# Mutations in a nanobody designed against a bacterial YdhG-like domain

The site on this bacterial YdhG-like domain-containing protein posed a problem of mixed chemistry. Its largely helical surface interspersed glutamates, which are costly to bury without polar partners, with nonpolar side chains that favor being covered. All structures were modelled, and every outcome was computed from them rather than measured.

Target sequence: MSDVKTKKNNQSPLDFINTVAHTTRKEDSLYLLELMETVTGKKPVMWGDSIVGYDEYEMVYASGRKAHWPMVGFSPRKQNLSIYIMPGFSIIDDLLPVLGKHKTSKACLYINKLADVDLDILKQIIERAITYMRAKY

Starting nanobody: QVQLVESGGGLVRPGGSLRLSCAASGSISSFYYMGWYRQAPGKQRELVARIYRYGVTIYADSVKGRFTISRDNAKNAVYLQMNSLKPEDTAVYYCNAVLDYSGSNDYWGQGTQVTVSS

This is the structural model for those sequences.
């Protein structure tokens, strides 16, 4: 989450995923939608134009301004799937080497397609992320 | 109304394998999930495995790595491959189907006995 203007809205996550033109990315997004719902026990909610988020937490900035963010989520992008791991990567250092093909940057895990990764390891990454976030917030 | 019929149960020695099948009377591609539960004598029914509409699977910790759930939408069937069976896997295994997220429209088979014994 890089923009404090990214907010929850009433757009259907399923309708959004159905607009994804890349066939494999659409199918992988349906899998992720379901996986994150089963892991979190929460319904998916759209954040901004393209982020599917689960649960939420409040951050208070030094200015006193408050913002809400999803605890975990994903976004089908033009070139990949972006998966949001809000705690960062230190809590999953042991899992990343065995995940499969991916890239990381700050709080984002990038995967071209789910066939490139071990889905059980991906599930464990998401489980740790949501567990950490719920314990902290 | 959905009817679920289990098959493939039986007697097997420890370390053996069995494959359970659950045939559904309707198209399973639209179901929210299907799964397997088991109930041993004197115990409560417990989840064994589920497979969701888009392919997500979950397993009880006691069977993870030994059991595999799978689905064949063309045959309207769900399978449970059970490997490395142990005496504690002895139970009646029930197929379950849930049609929507609310969970209120769930269906159960009659069960198939699995006995793991020397």
């Amino acid at each position: 989450m890089s923009d404090v203007k990214t907010k929850k809205n009433n757009q259907s996550p399923l309708d959004f995923i159905n607009t994804v033109a890349h066939t494999t990315r659409k199918e992988d997004s349906l899998y992720l939608l379901e996986l994150m719902e089963t892991v979190t026990g929460k319904k998916p909610v759209m954040w901004g134009d393209s982020i599917v988020g689960y649960d939420e937490y409040e951050m208070v900035y030094a200015s006193g301004r408050k913002a809400h963010w999803p605890m975990v989520g994903f976004s089908p992008r033009k070139q990949n799937l972006s998966i949001y791991i809000m705690p960062g990567f230190s809590i999953i250092d042991d899992l990343l080497p065995v995940l499969g093909k991916h890239k990381t940057s700050k709080a984002c895990l990038y995967i071209n397609k789910l066939a490139d990764v071990d889905l059980d390891i991906l599930k464990q990454i998401i489980e740790r992320a949501i567990t950490y976030m719920r314990a902290k917030y | 109304q959905v009817q679920l019929v289990e098959s493939g149960g039986g007697l097997v020695r420890p370390g053996g394998s069995l494959r359970l099948s659950c045939a559904a009377s309707g198209s399973i591609s639209s179901f929210y999930y299907m799964g397997w539960y088991r109930q041993a004598p004197g115990k409560q029914r417990e989840l064994v495995a589920r497979i969701y509409r888009y392919g997500v699977t979950i397993y009880a910790d006691s069977v993870k790595g030994r059991f595999t759930i799978s689905r064949d939408n063309a045959k309207n069937a769900v399978y449970l491959q059970m490997n490395s069976l142990k005496p504690e896997d002895t139970a009646v295994y029930y197929c379950n189907a849930v049609l929507d997220y609310s969970g209120s429209n769930d269906y159960w088979g009659q069960g198939t006995q699995v006995t793991v014994s020397s």

Numbering is sequential along each chain and follows no antibody scheme. Each design was compared with the baseline, the best design up to that point. Initially, the binder's CDR2 lay against the target helix around Glu34, while its CDR3 reached target Glu37 and Lys43.

## Y52F

Y52F in CDR2 was expected to lower affinity sharply, and the starting baseline stood. Binder Tyr52 had packed against target Glu34 and Thr38, but without its hydroxyl no reliable binding arrangement emerged. Those contacts did not explain the loss.

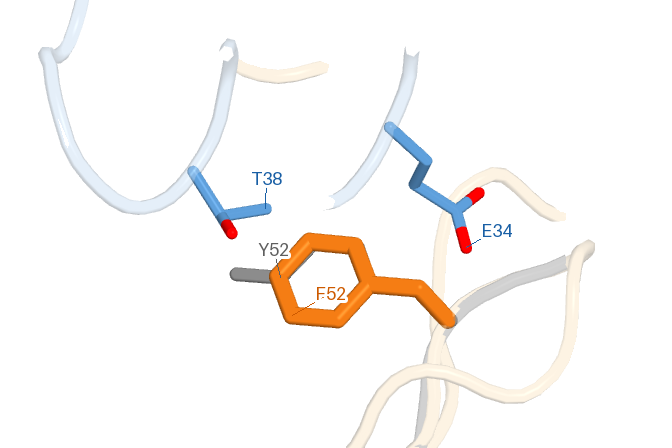
Y52F overlaid on the earlier pose beside target Glu34 and Thr38, with the old side chain gray, the new one orange and target residues blue. The close-ups each come from a single predicted structure, whose polar contacts are dashed; only those that persist from model to model count as bonds in the text.

## Y54R and I58D

Together, Y54R and I58D in CDR2 were predicted to enhance affinity, and this design became the baseline. Binder Tyr54 had rested against target Leu30 and Glu34, with a backbone hydrogen bond to the latter. Arg54 kept these contacts, reached target Tyr31 and formed salt bridges with Glu27 and Glu34. Arginine plausibly suited this patch because its aliphatic stem can cover nonpolar surface while its charged tip pairs with carboxylates. Binder Ile58 had only grazed target Lys123, whereas Asp58 settled against Thr38.

Elsewhere, binder Tyr52 gained packing and a hydrogen bond with target Glu37, and binder Tyr101 reached target Leu14. Binder residues 53, 55 and 56 lost their backbone hydrogen bonds to Glu34. Neither mutation could be credited alone.

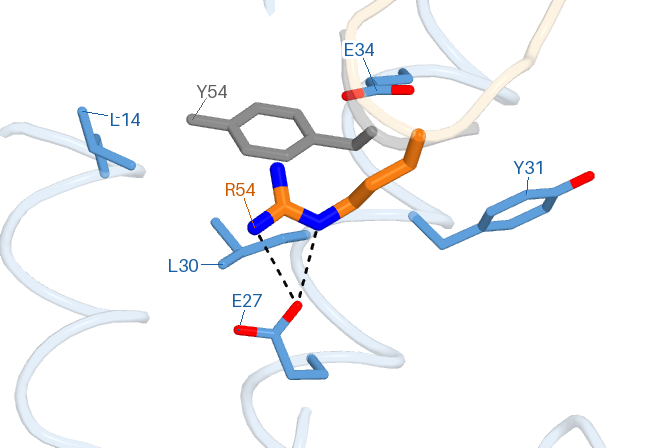
Y54R with target Leu14, Glu27, Leu30, Tyr31 and Glu34.

## Y32I and Y101N

Y32I in CDR1 with Y101N in CDR3 appeared to leave predicted affinity much lower, and both were discarded. Binder Tyr32 had hydrogen-bonded to target Glu37, and binder Tyr101 had covered target Leu14, Leu33 and Pro44. Isoleucine cannot make that bond and asparagine offers little nonpolar surface, so either could have accounted for the lack of a credible pose.

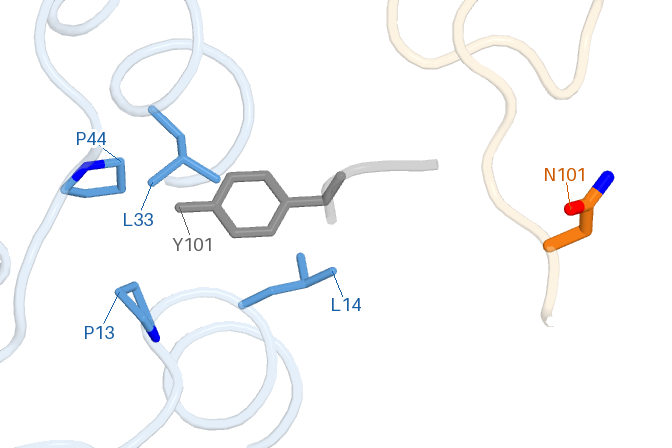
Y101N overlaid on the earlier pose near target Pro13, Leu14, Leu33 and Pro44.

## D58Q

The predicted change for D58Q in CDR2 was a large decrease in binding, so Asp58 stayed. It had packed against target Thr38, and the longer, neutral glutamine left the binder's placement uncertain. Length or charge may have mattered, though that contact did not reveal which.

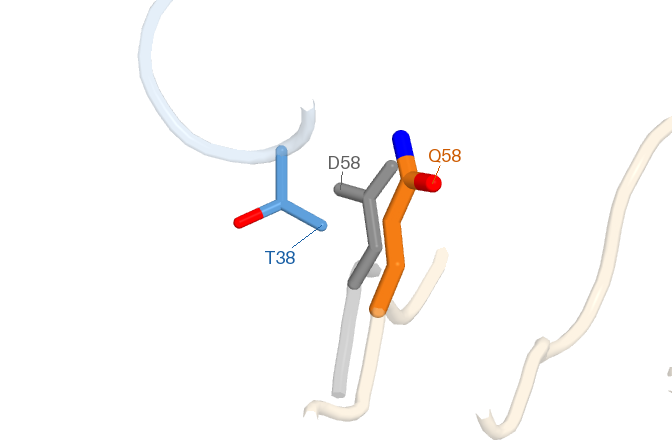
D58Q beside target Thr38.

## T57V

Set against the baseline, T57V in CDR2 was essentially indistinguishable in predicted binding and was not adopted. Binder Thr57 had brushed target Thr38 and Lys123, and the similarly shaped valine brushed only Lys123. The hydroxyl apparently contributed little at this peripheral position.

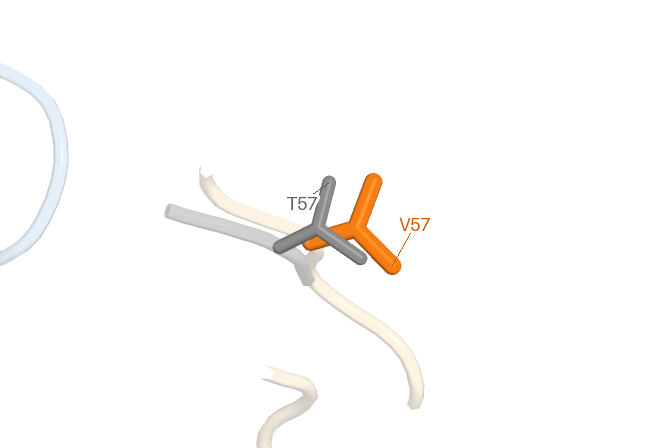
T57V, with no target residue near enough to be drawn.

## R53I and Y101D

Following R53I in CDR2 and Y101D in CDR3, computed affinity fell steeply, and the baseline was retained. No dependable pose was found. Binder Arg53 had scarcely contacted target Glu34, whereas aspartate at binder position 101 replaced a ring with a small charged group beside target Leu14, Leu33 and Pro44. That seemed the likelier cause, although it was not isolated.

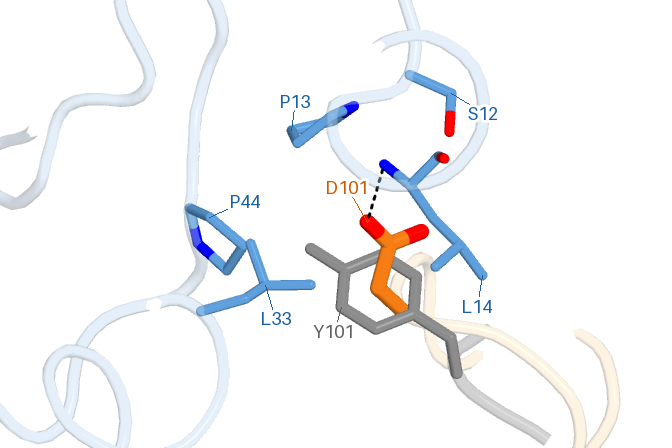
Y101D near target Ser12, Pro13, Leu14, Leu33 and Pro44.

## Y32D and Y52F

Y32D in CDR1 with Y52F in CDR2 was expected to weaken binding greatly and was not kept. Both binder tyrosines had hydrogen-bonded to target Glu37, and neither replacement could donate such a bond. Aspartate may also have repelled the glutamate, but the complex was too uncertain to show this.

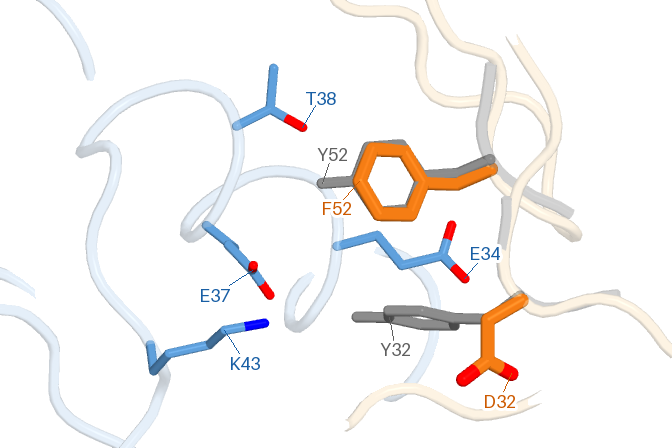
Y52F and Y32D with target Glu34, Glu37, Thr38 and Lys43.

## R53Y and V56L

The CDR2 pair R53Y and V56L was strongly affinity-reducing in the prediction, leaving the baseline in place. Binder Arg53 had been marginal to the interface, but Val56 had nestled among target Tyr31, Glu34, Leu35 and Thr38. The variant found no convincing pose. Leucine may have fitted that niche poorly, though the new tyrosine could also have disturbed the loop.

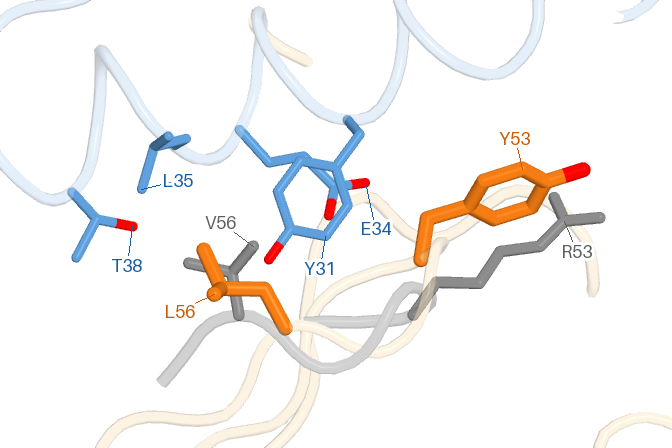
V56L and R53Y with target Tyr31, Glu34, Leu35 and Thr38.

## Y52L and Y101F

Y52L in CDR2 and Y101F in CDR3 seemed to leave modelled affinity far lower, and neither was carried forward. Leucine removed the binder ring that had lain against target Glu34, Glu37 and Thr38, along with its hydrogen bond to Glu37. Phenylalanine preserved the ring that had faced target Leu14, Leu33 and Pro44, but lacked the hydroxyl. No trustworthy pose remained to distinguish these effects.

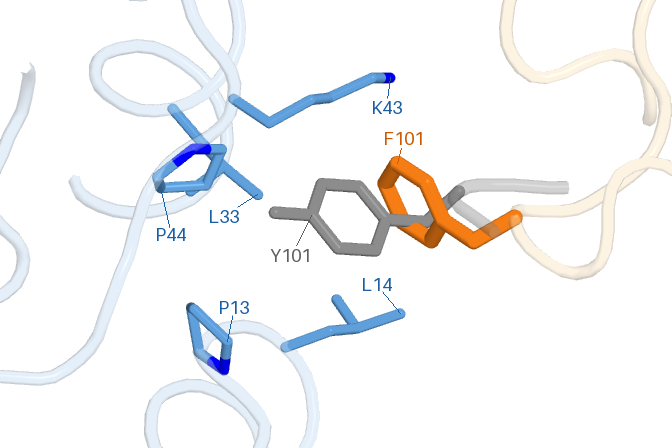
Y101F overlaid on the earlier pose near target Pro13, Leu14, Leu33, Lys43 and Pro44.

## R53L and T57I

For R53L and T57I in CDR2, the predicted change in binding was negligible, and the baseline stood. Binder Leu53 skimmed target Glu34 as arginine had, and Ile57 remained at the fringe of target Thr38 and Lys123. Binder Tyr52 lost its packing against Thr38 without evident cost. The binder's positive charge at position 53 thus appeared dispensable.

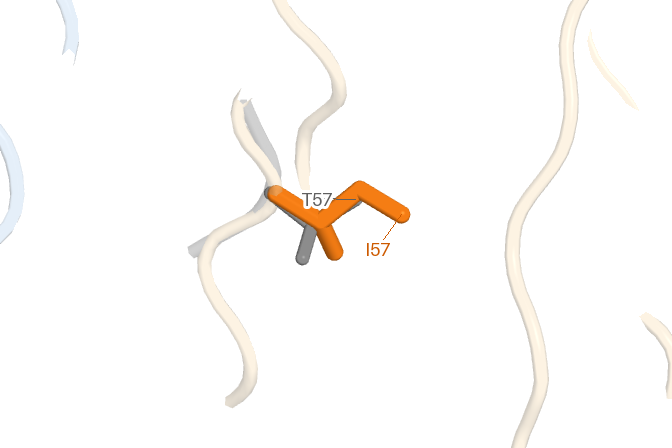
T57I, with no target residue within drawing range.

## T57I and S102T

Compared with the baseline, T57I in CDR2 with S102T in CDR3 was superior in predicted binding, and it became the new baseline. Binder Ile57 only grazed target Lys123. Binder Ser102 had lacked any persistent contact, while Thr102 lightly touched target Lys43. These faint contacts did not explain the gain.

In this model, neighboring binder Tyr101 hydrogen-bonded to target Ser12, made a backbone hydrogen bond with Lys43, and packed against Pro13, Leu14 and Pro44. The branched threonine might have helped position CDR3, but S102T was never tested alone.

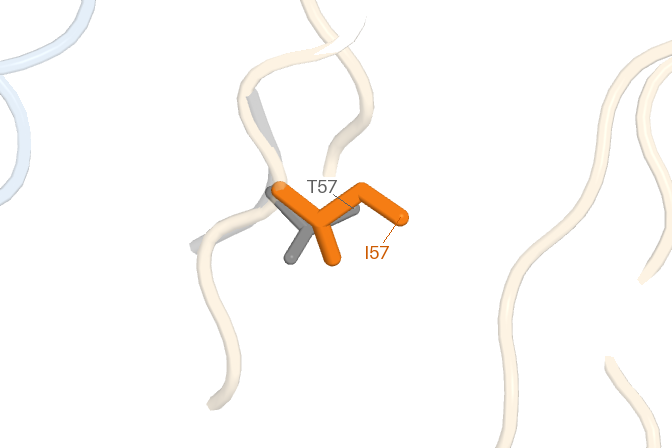
T57I, with no target residue close enough to appear.

## Y33W and V56A

With Y33W in CDR1 and V56A in CDR2, computed affinity dropped markedly, and both were set aside. Binder Tyr33 had made only glancing contact with target Glu37, while Val56 had filled the niche formed by target Tyr31, Glu34, Leu35 and Thr38. Alanine could have underfilled it, or tryptophan could have crowded its surroundings. The binder was not placed with any certainty.

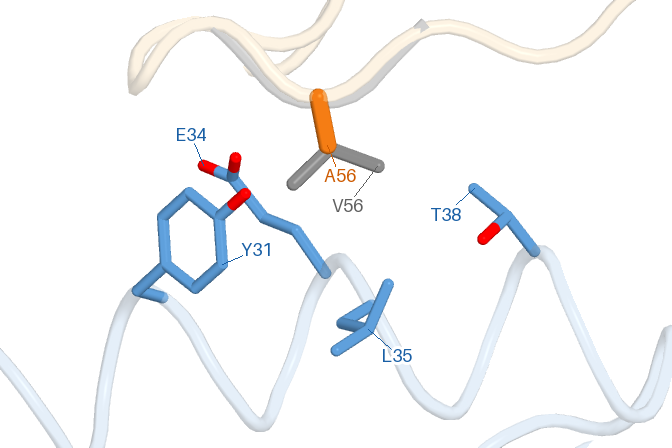
V56A overlaid on the earlier pose among target Tyr31, Glu34, Leu35 and Thr38.

## V56I and D58I

V56I and D58I in CDR2 were expected to reduce affinity severely, so the baseline was unchanged. Both original binder residues had contacted target Thr38, and the variant had no well-defined pose. Isoleucine added bulk in the Val56 niche and removed the charge at position 58. The earlier D58Q result suggested that losing aspartate could have sufficed.

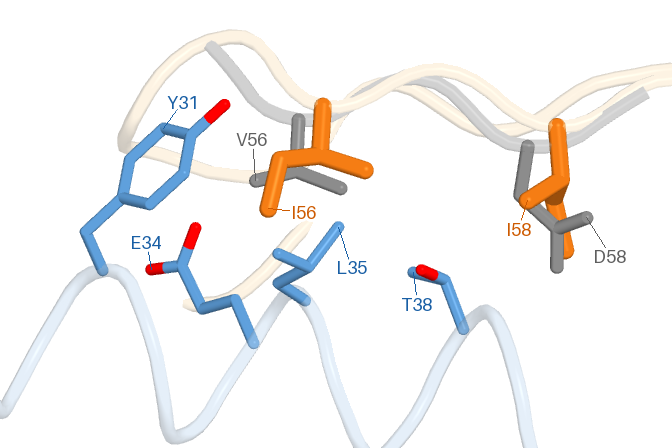
V56I and D58I with target Tyr31, Glu34, Leu35 and Thr38.

## Y32F

In the modelled complex, Y32F in CDR1 was a strongly affinity-reducing mutation, and Tyr32 was retained. This binder residue had packed against target Glu34 and Glu37 and hydrogen-bonded to Glu37. Removing just its hydroxyl left no reliable pose, implying that the bond mattered. The earlier isoleucine and aspartate variants were consistent with that inference.

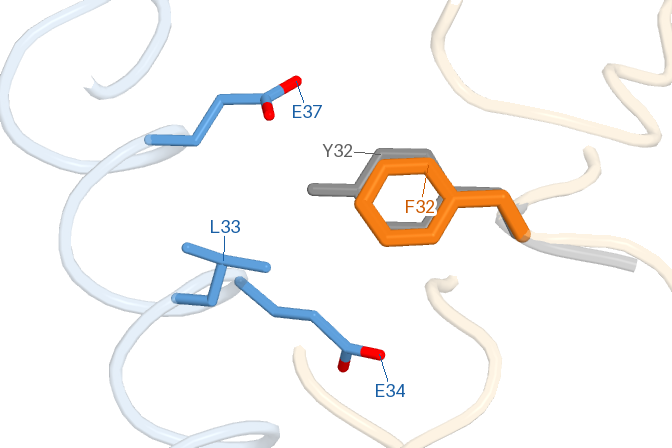
Y32F overlaid on the earlier pose near target Leu33, Glu34 and Glu37.

## Y32I and Y101K

Y32I in CDR1 with Y101K in CDR3 appeared to leave predicted affinity far below the baseline and was dropped. No credible arrangement was found. The binder gave up the hydroxyl that bonded to target Glu37, as well as the tyrosine that bonded to Ser12 and covered Pro13, Leu14 and Pro44. Given the Y32F result, lysine's own effect could not be judged.

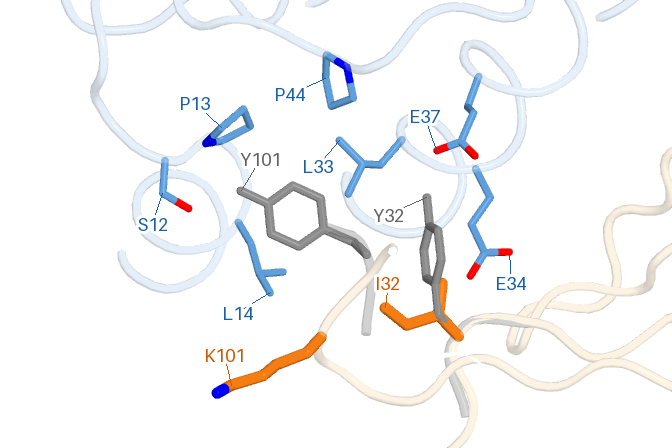
Y101K and Y32I with target Ser12, Pro13, Leu14, Glu34, Glu37 and Pro44.

## Y52F on the current baseline

The predicted change for Y52F in CDR2 was this time an increase in binding, and the mutation was kept. Binder Phe52 preserved the packing against target Glu34, Glu37 and Thr38 but lost the hydrogen bond to Glu37. Binder Arg50 gained a salt bridge with that glutamate, possibly more than compensating.

The same mutation had fared very poorly in the starting nanobody. Its effect therefore seemed to depend on the intervening mutations, perhaps because they held the binder in place well enough for Glu37 to exchange partners.

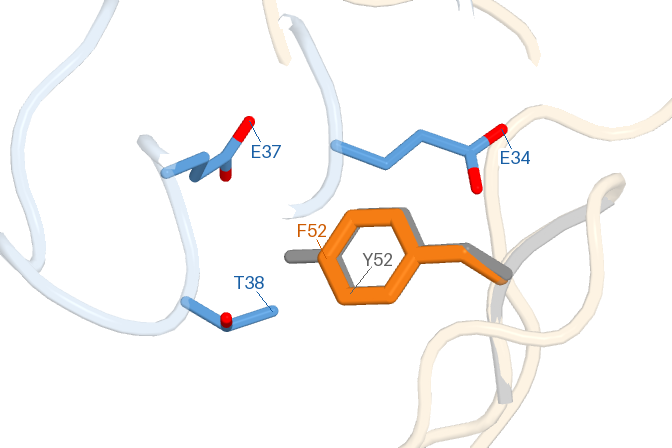
Y52F with target Glu34, Glu37 and Thr38.

## The final design

The best design carried Y52F, Y54R, T57I, I58D and S102T. Its predicted binding was far better than that of the starting nanobody, although the interface was modelled with only moderate confidence.

Final nanobody: QVQLVESGGGLVRPGGSLRLSCAASGSISSFYYMGWYRQAPGKQRELVARIFRRGVIDYADSVKGRFTISRDNAKNAVYLQMNSLKPEDTAVYYCNAVLDYTGSNDYWGQGTQVTVSS

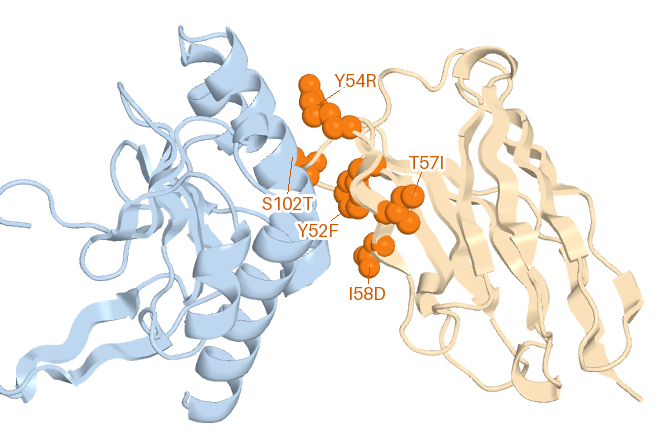
The whole final complex, with the target pale blue, the binder pale orange and the side chains that differ from the start as orange spheres.

## What the predictions favored

The predictions favored a binder that paired the target's glutamates with cations or hydrogen-bond donors while covering the adjacent nonpolar surface. Binder Arg54 served target Glu27 and Glu34, and binder Tyr32 and Arg50 served Glu37. An aromatic ring at binder position 52 lay across the helix, with phenylalanine preferred only in the later background. Compact Val56 occupied the niche beside target Tyr31 and Leu35, Asp58 met Thr38, and Tyr101 covered the patch at Pro13, Leu14 and Pro44. Binder position 57 accepted valine or isoleucine, and position 53 accepted leucine.

The clearest changes to avoid were removing the binder's Tyr32 hydroxyl and replacing Asp58 with glutamine, each strongly disfavored on its own. Every design that replaced binder Val56 or Tyr101 was also disfavored, but each carried a second mutation, so the case for preserving those side chains was less direct.